# Minibinder edits against a Latilactobacillus family 25 glycosyl hydrolase

Target, a glycosyl hydrolases 25 family protein (possibly one domain of it): MLGLKVSQEDGYQDFQKLKKEDVQFVYLKATEGASYKDDYFDSNYSRAVGSGLQVGIYHYFSFDSTPEQQAAQLFKSVGQDSGNLPIMIYLEYYGQYQQKKPATKKTQKAVAQLIALINQHYQKDCLLGGTPAIVNRYRPAKGQYPLWQTTSAAPKATQTSGFWQYTLASPLPQQDRQATYQLAVFTGTKAQWRQVQKGTF

Starting binder, 74 residues: MEEEREERREELKELFENFGRIELAAVLEAMVEYAFKTGKDLEETLEEILEAVDEEDREFLIKQYKKIVRLLRR

The predicted pose of the binder on its target:
């Protein structure tokens, strides 16, 4: 399964056309931290669902806000429009955290709490997204959490199905077009994909 | 080196196990572009990929490789 990750920074996306070009899924940015909703989320969600793509949403994790504050922002902004795929929590080192990384155990606990709040509210599984280094560092100590690994080098296979985001900006495979996308592939079986389409792993 | 290469091949086989042709084309492009940008041997990169996929997909991937390399070197 080939898909993409989309935020307002990617501009307008023609999801009907992408579906026709063998794109199967999209992850839409919904929220960031405790106070931000992606400006394109409502439009992107409506158009992506209308195109027949498999739809997931993601929350960009803040090290500066509590998991309760971030969950509240997500639930308020998204309502019932959480798509059919599991919800992604995306991790990235931003600002000061590019130099001084957040404490591992404290952050693992915050991530685990946010996952629990999302699981409770939507009755869906989550996945943890980011570079291999950040997702492995802050993945909760107990349990298995599927990963969305953003890396240009092929990652190691995991015990559970997951996603590999192999590019920050590339055209669709076998295309001569100038448009570029944040592209990812699902790494599991067809049977696992059917389960993921129901919001679980 | 030889042991490291064998481990890499097995890692790729496991990663690619469930890929169809569109996924294989996508990841081949990514790995070849990465090799090009980092100065790694492109033919060795292709060989690594071909050893990790089923025989029936090799001719298809060789065609994709040639197209990608032509674009990278223009």
């Amino acid at each position: 399964m080939l898909g993409l990750k989309v935020s307002q920074e990617d501009g307008y996306q023609d999801f009907q056309k992408l579906k026709k070009e063998d794109v199967q899924f999209v992850y839409l940015k919904a929220t960031e931290g405790a106070s931000y909703k992606d400006d394109y989320f409502d439009s992107n969600y409506s158009r992506a669902v209308g195109s027949g793509l498999q739809v997931g949403i993601y929350h960009y994790f803040s090290f500066d806000s509590t998991p309760e504050q971030q969950a509240a922002q997500l639930f308020k902004s998204v309502g019932q429009d959480s798509g059919n795929l599991p919800i992604m929590i995306y991790l990235e080192y931003y600002g000061q955290y590019q130099q001084k990384k957040p404490a591992t155990k404290k952050t693992q606990k915050a991530v685990a709490q946010l996952i629990a709040l999302i699981n409770q509210h939507y009755q869906k599984d989550c996945l943890l997204g980011g570079t291999p280094a950040i997702v492995n560092r802050y993945r909760p100590a107990k349990g298995q959490y599927p990963l969305w690994q953003t890396t240009s080098a092929a990652p190691k296979a995991t015990q559970t199905s997951g996603f590999w985001q192999y590019t920050l900006a590339s055209p669709l495979p076998q295309q001569d077009r100038q448009a570029t996308y944040q592209l990812a592939v699902f790494t599991g079986t067809k049977a696992q994909w059917r389960q993921v389409q129901k919001g679980t792993f | 080196m030889e042991e490291e290469r064998e481990e890499r091949r097995e890692e790729l086989k496991e990663l690619f196990e469930n890929f169809g042709r569109i996924e294989l084309a996508a990841v081949l492009e990514a790995m070849v572009e990465y090799a090009f940008k980092t100065g790694k041997d492109l033919e060795e990169t292709l060989e690594e990929i071909l050893e990790a996929v089923d025989e029936e997909d090799r001719e298809f991937l060789i065609k994709q490789y040639k197209k990608i390399v032509r674009l990278l070197r223009r």

The site joins the target's N-terminus (M1, L2) and loop residue D22 to strand residues W164, Y166 and V185 and their neighboring loops. The binder meets it with helix 1, helix 2 and the loop between them. Every structure and outcome here is computed, and none is measured.

Each variant is built on, and compared with, the working design, the highest-ranked sequence up to that point. Residues belong to the binder unless assigned to the target.

Variant 1. A26R and A30E, both in helix 2, leave the ranking about level and are dropped. Both alanines rest against target Y166. R26 reaches target L2 and P173 instead, while E30 keeps Y166 and hydrogen-bonds to target S170. Losing the salt bridge from E11 to target K156 may offset these additions.

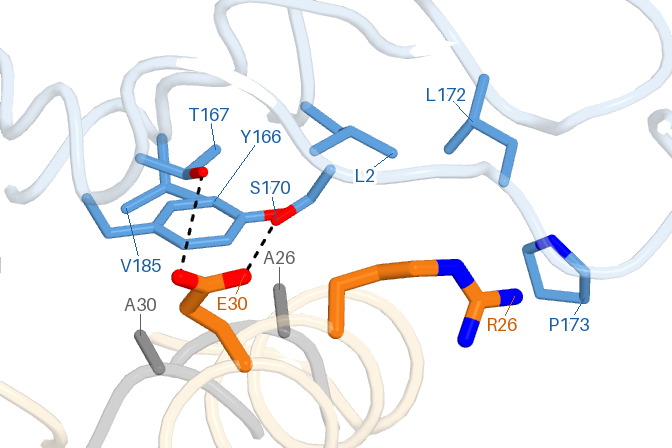
A26R and A30E near target L2, Y166, S170 and P173, with old side chains gray, new ones orange and target residues blue, as in all close-ups. In every panel, a dashed line is a polar contact in that particular model; only those that persist from model to model count as bonds in the text.

Variant 2. E11D in helix 1, with E29M and Y34D in helix 2, ranks higher and becomes the working design. D11 gives up the salt bridge to target K156, and D34 loses the tyrosine's contact with target S152. M29 lies against target P171, while A25 and A26 gain target P173. Methionine plausibly suits this proline-rich loop better than a charged glutamate, though no edit is isolated.

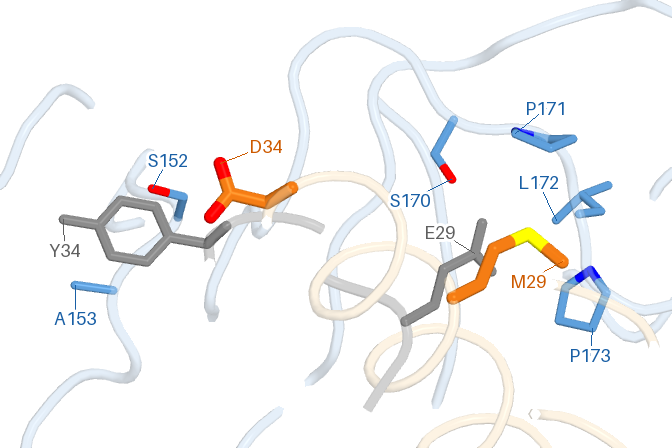
E29M and Y34D with target S152 and P171 to P173.

Variant 3. L15T in helix 1 and E23K in helix 2 rank far worse and are discarded. No reliable binding arrangement emerges. In the working design, L15 nestles among target A154, P155, W164 and T187, and E23 hydrogen-bonds to the backbone of target M1. A smaller polar side chain at 15 or a reversed charge at 23 could each be responsible.

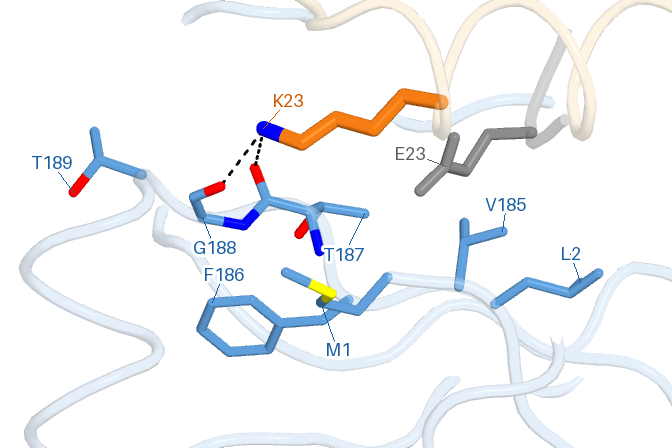
E23K beside target M1, L2 and V185.

Variant 4. K37R in helix 2 and L71R in helix 4 are favored by the calculation, and both are kept. Neither residue at 37 holds a consistent contact here, and R71 only grazes target Q175 and R177, which the leucine does not engage. So little contact does not explain the gain.

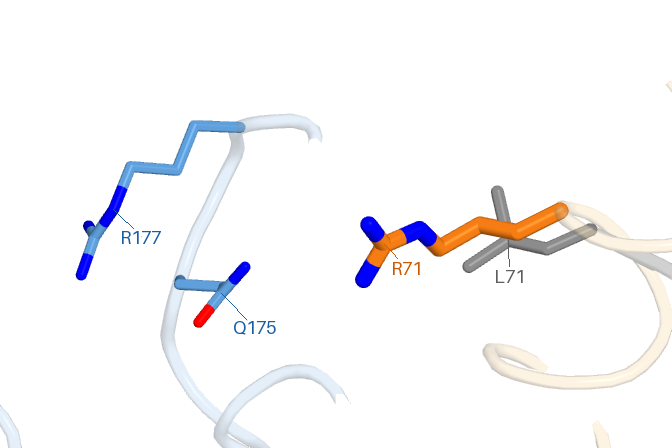
L71R with target Q175 and R177.

Variant 5. A30G, in helix 2, is predicted to stabilize the complex and is carried forward. Glycine only brushes target Y166, where alanine leans on it, but V27 gains target V185, E33 hydrogen-bonds to target S170, and D34 meets target S152. Although glycine usually costs helix stability, removing the methyl group may let this helix seat better.

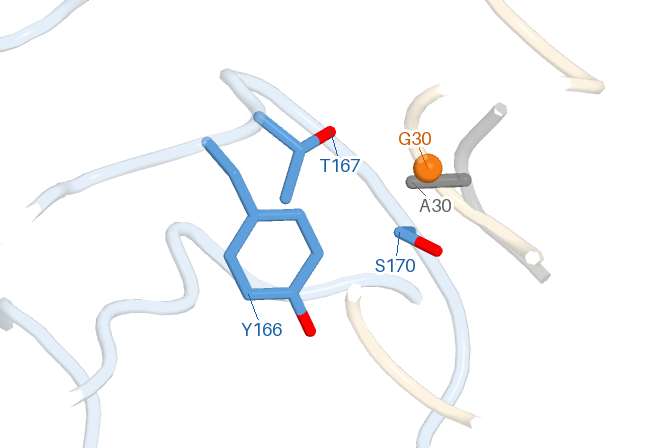
A30G facing target Y166, T167 and S170.

Variant 6. F16L in helix 1, with E33V and D34S in helix 2, makes no clear difference, so the working design stands. Either residue at 16 just skims target W164. V33 trades the hydrogen bond to target S170 for nonpolar contact with target P171, and S34 lets go of target S152. These changes may cancel.

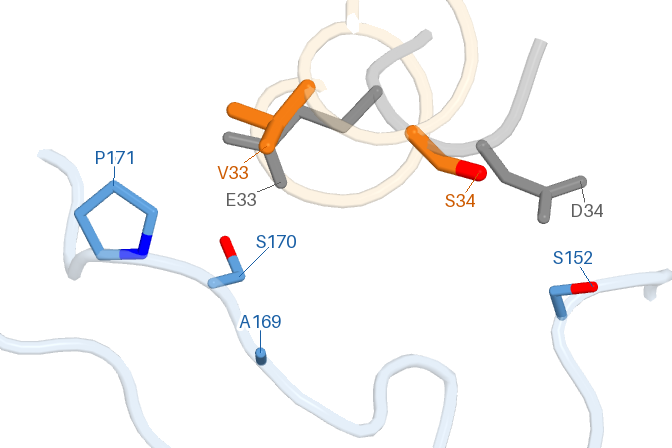
E33V and D34S near target S152, S170 and P171.

Variant 7. E14M, in helix 1, ranks about the same and is not adopted. Both side chains lie against target A157, suggesting that this contact needs no charge.

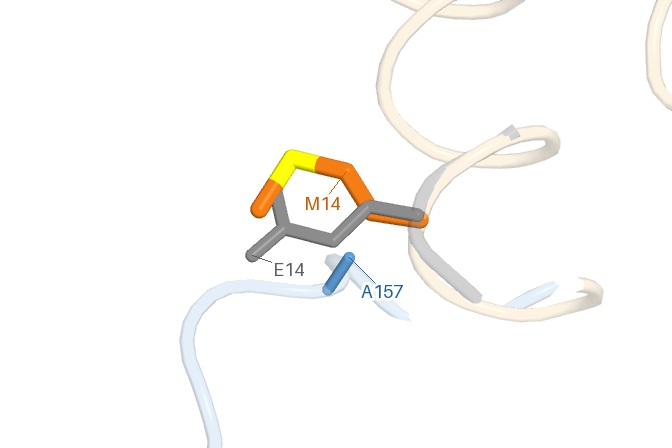
E14M next to target A157.

Variant 8. D11E and F16D in helix 1, with E23A in helix 2, bring a large predicted loss and are dropped. The complex cannot be placed with confidence. D11E merely restores the starting residue, so suspicion falls on the others. A23 has no carboxylate for the backbone of target M1, and D16 puts a charge in place of an aromatic ring near target W164.

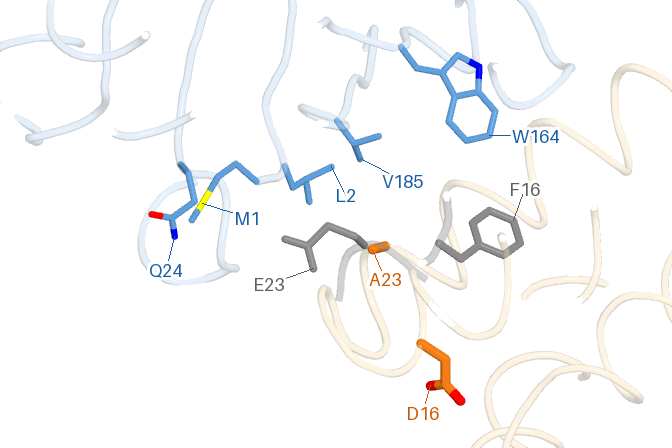
E23A and F16D with target M1, W164 and V185.

Variant 9. L15I in helix 1, with E23K and M29S in helix 2, ranks far lower and is set aside. I15 keeps most of the leucine's partners but loses target A154. K23 still touches target M1 and V185 without the hydrogen bond, and S29 leaves target P171. N18 also loses its bond to the backbone of target T187. As in variants 3 and 8, replacing E23 accompanies a steep drop, but other edits may share the blame.

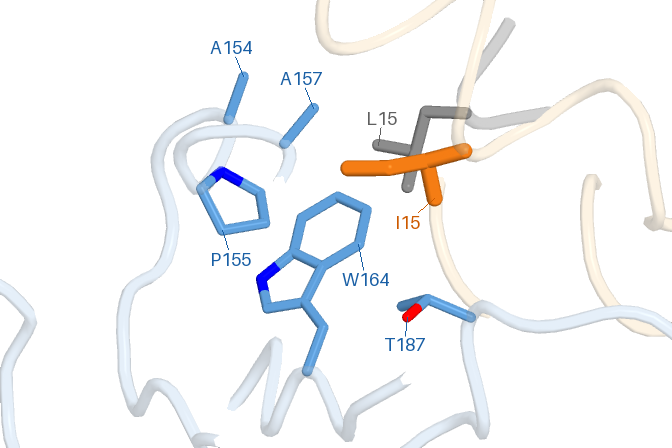
L15I among target A154, P155, W164 and T187.

Variant 10. D11N in helix 1 and E33V in helix 2 give a predicted gain and enter the working design. Where D11 makes only glancing contact, N11 hydrogen-bonds to the backbone of target P155 and A157 and lies along target K156. Its amide can donate hydrogen bonds as well as accept them, which may suit exposed backbone. V33 loses the bond to target S170, while M29 gains target L172. The gain belongs to the pair.

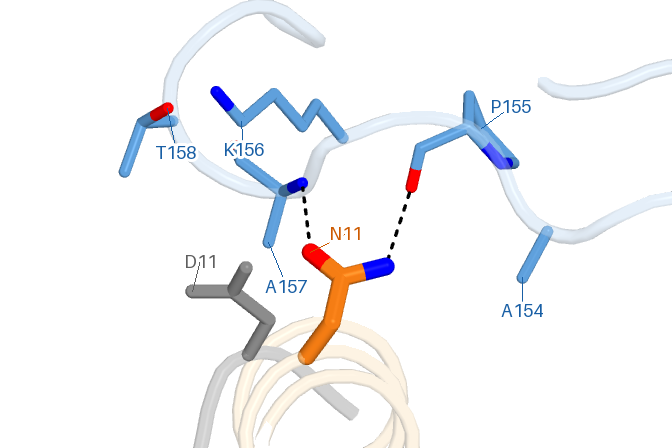
D11N alongside target P155, K156 and A157.

Variant 11. G30Q, in helix 2, ranks lower, and glycine stays. Q30 contacts target Y166 and hydrogen-bonds to target T167, but A26 loses its backbone hydrogen bond to Y166 and V27 loses target V185. A side chain here may hold the helix away from the strands. The level result with glutamate in variant 1 is a weaker test, since it is measured against alanine and includes another edit.

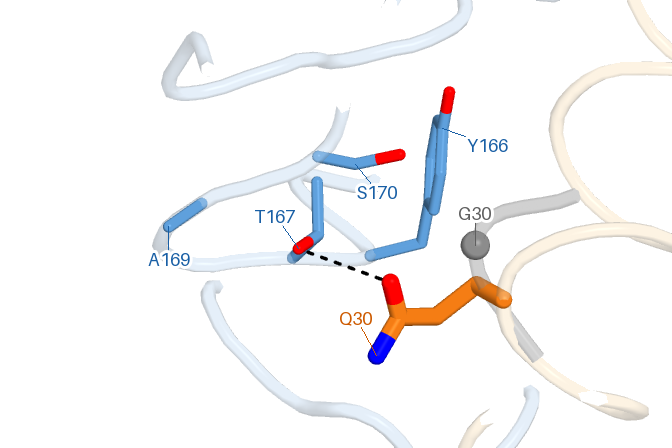
G30Q opposite target Y166, T167 and S170.

Variant 12. E14F in helix 1, F19V in the loop and A26H in helix 2 are disfavored by the calculation and discarded. F14 keeps target A157, and H26 adds a hydrogen bond to target D22. V19, however, hardly reaches target V185 and loses target T187, both of which the phenylalanine covers. That lost coverage is one possible cause.

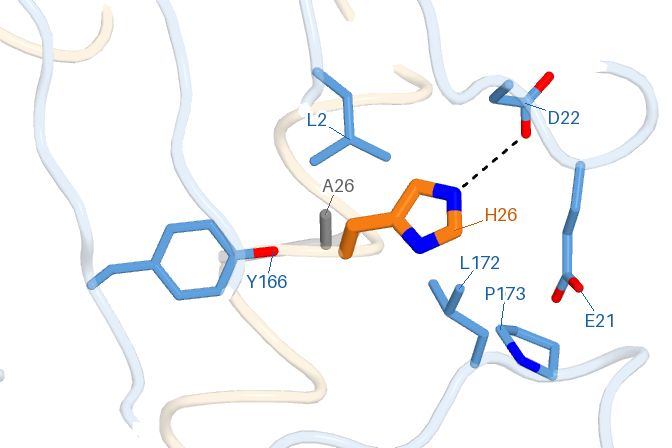
A26H with target L2, D22, Y166 and P173.

Variant 13. I22V, in helix 2, leaves the ranking essentially unchanged and is not kept. Valine meets target L2 and D22 just as isoleucine does, so the extra carbon appears dispensable.

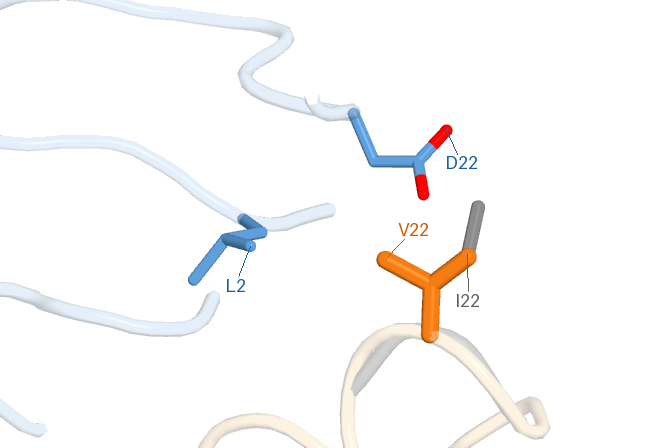
I22V beside target L2 and D22.

Variant 14. A26Q and R37F, both in helix 2, are predicted to destabilize the complex greatly and are dropped. Q26 retains target L2 and P173 and hydrogen-bonds to target Y166. In the working design R37 now bonds to the backbone of target A169, which phenylalanine cannot do. A25, M29 and M31 also lose contacts, so crowding at 26 and the missing arginine are both candidates.

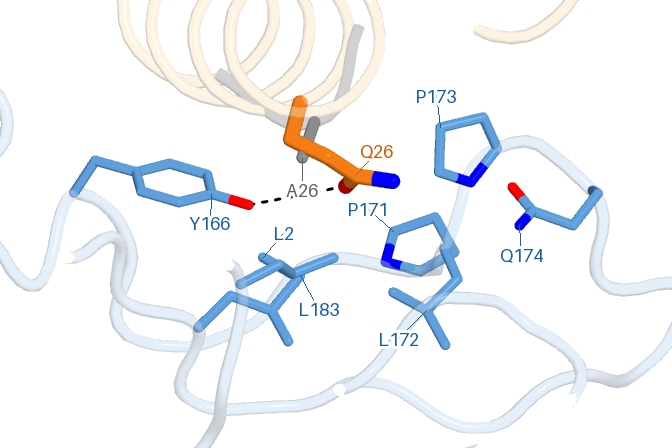
A26Q near target L2, Y166 and P173.

Variant 15. N11D in helix 1 and F19L in the loop rank level with the working design, which is retained. D11 exchanges the backbone hydrogen bonds for a salt bridge to target K156, and L19 keeps target V185 but not T187. Asparagine therefore seems not to be the only workable choice at 11.

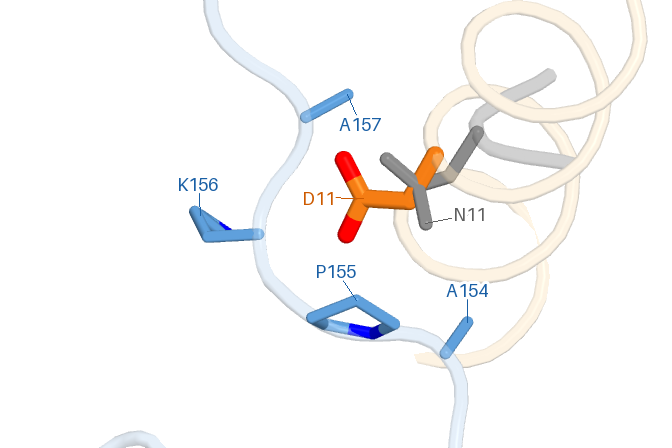
N11D with target P155, K156 and A157.

Variant 16. L15V in helix 1 and I22V in helix 2 produce no clear change and are not adopted. V15 loses target A154 and P155 but holds target A157 and W164, while V22 keeps its partners. A smaller side chain appears tolerable at 15, at least a nonpolar one.

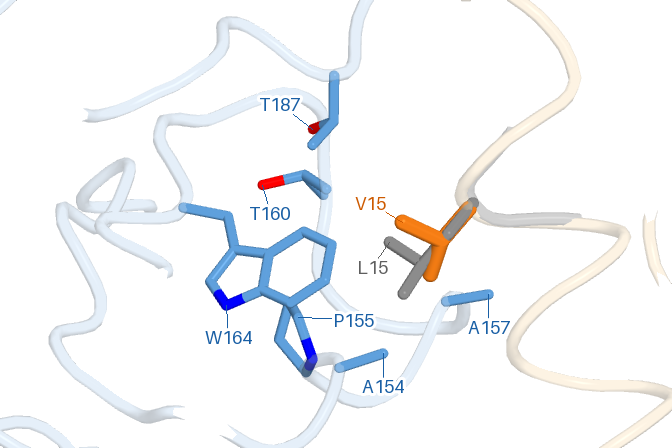
L15V among target A154, P155, A157 and W164.

The best design overall is variant 10, which carries E11N, E29M, A30G, E33V, Y34D, K37R and L71R. It ranks far above the start, and its interface is predicted with confidence.

Final sequence: MEEEREERRENLKELFENFGRIELAAVLMGMVVDAFRTGKDLEETLEEILEAVDEEDREFLIKQYKKIVRRLRR

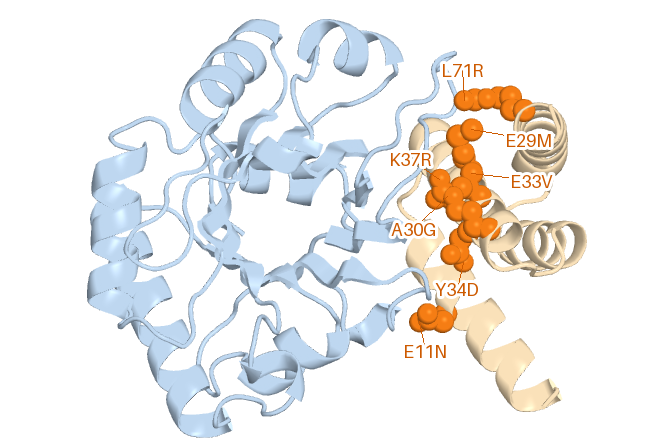
The final complex, with the target pale blue, the binder pale orange and side chains that differ from the start as orange spheres.

The predictions favor a nonpolar center: L15, V27 and M31 against target W164, phenylalanine or leucine at 19 over target V185, and isoleucine or valine at 22 by target L2 and D22. A25, A26 and M29 cover the target's P171 to P173 loop. Glycine is preferred at 30, facing target Y166, and both edits that isolate this position support it.

Around that center, the favored polar side chains bond to target backbone: N11 to P155 and A157, N18 to T187, E23 to M1, R37 to A169, and R71 to P173 and Q175. The predictions argue against glutamine at 30. On the evidence of combined edits only, they also discourage replacing E23 or R37, shrinking 19 to valine, or enlarging 26, where no larger residue yields a gain.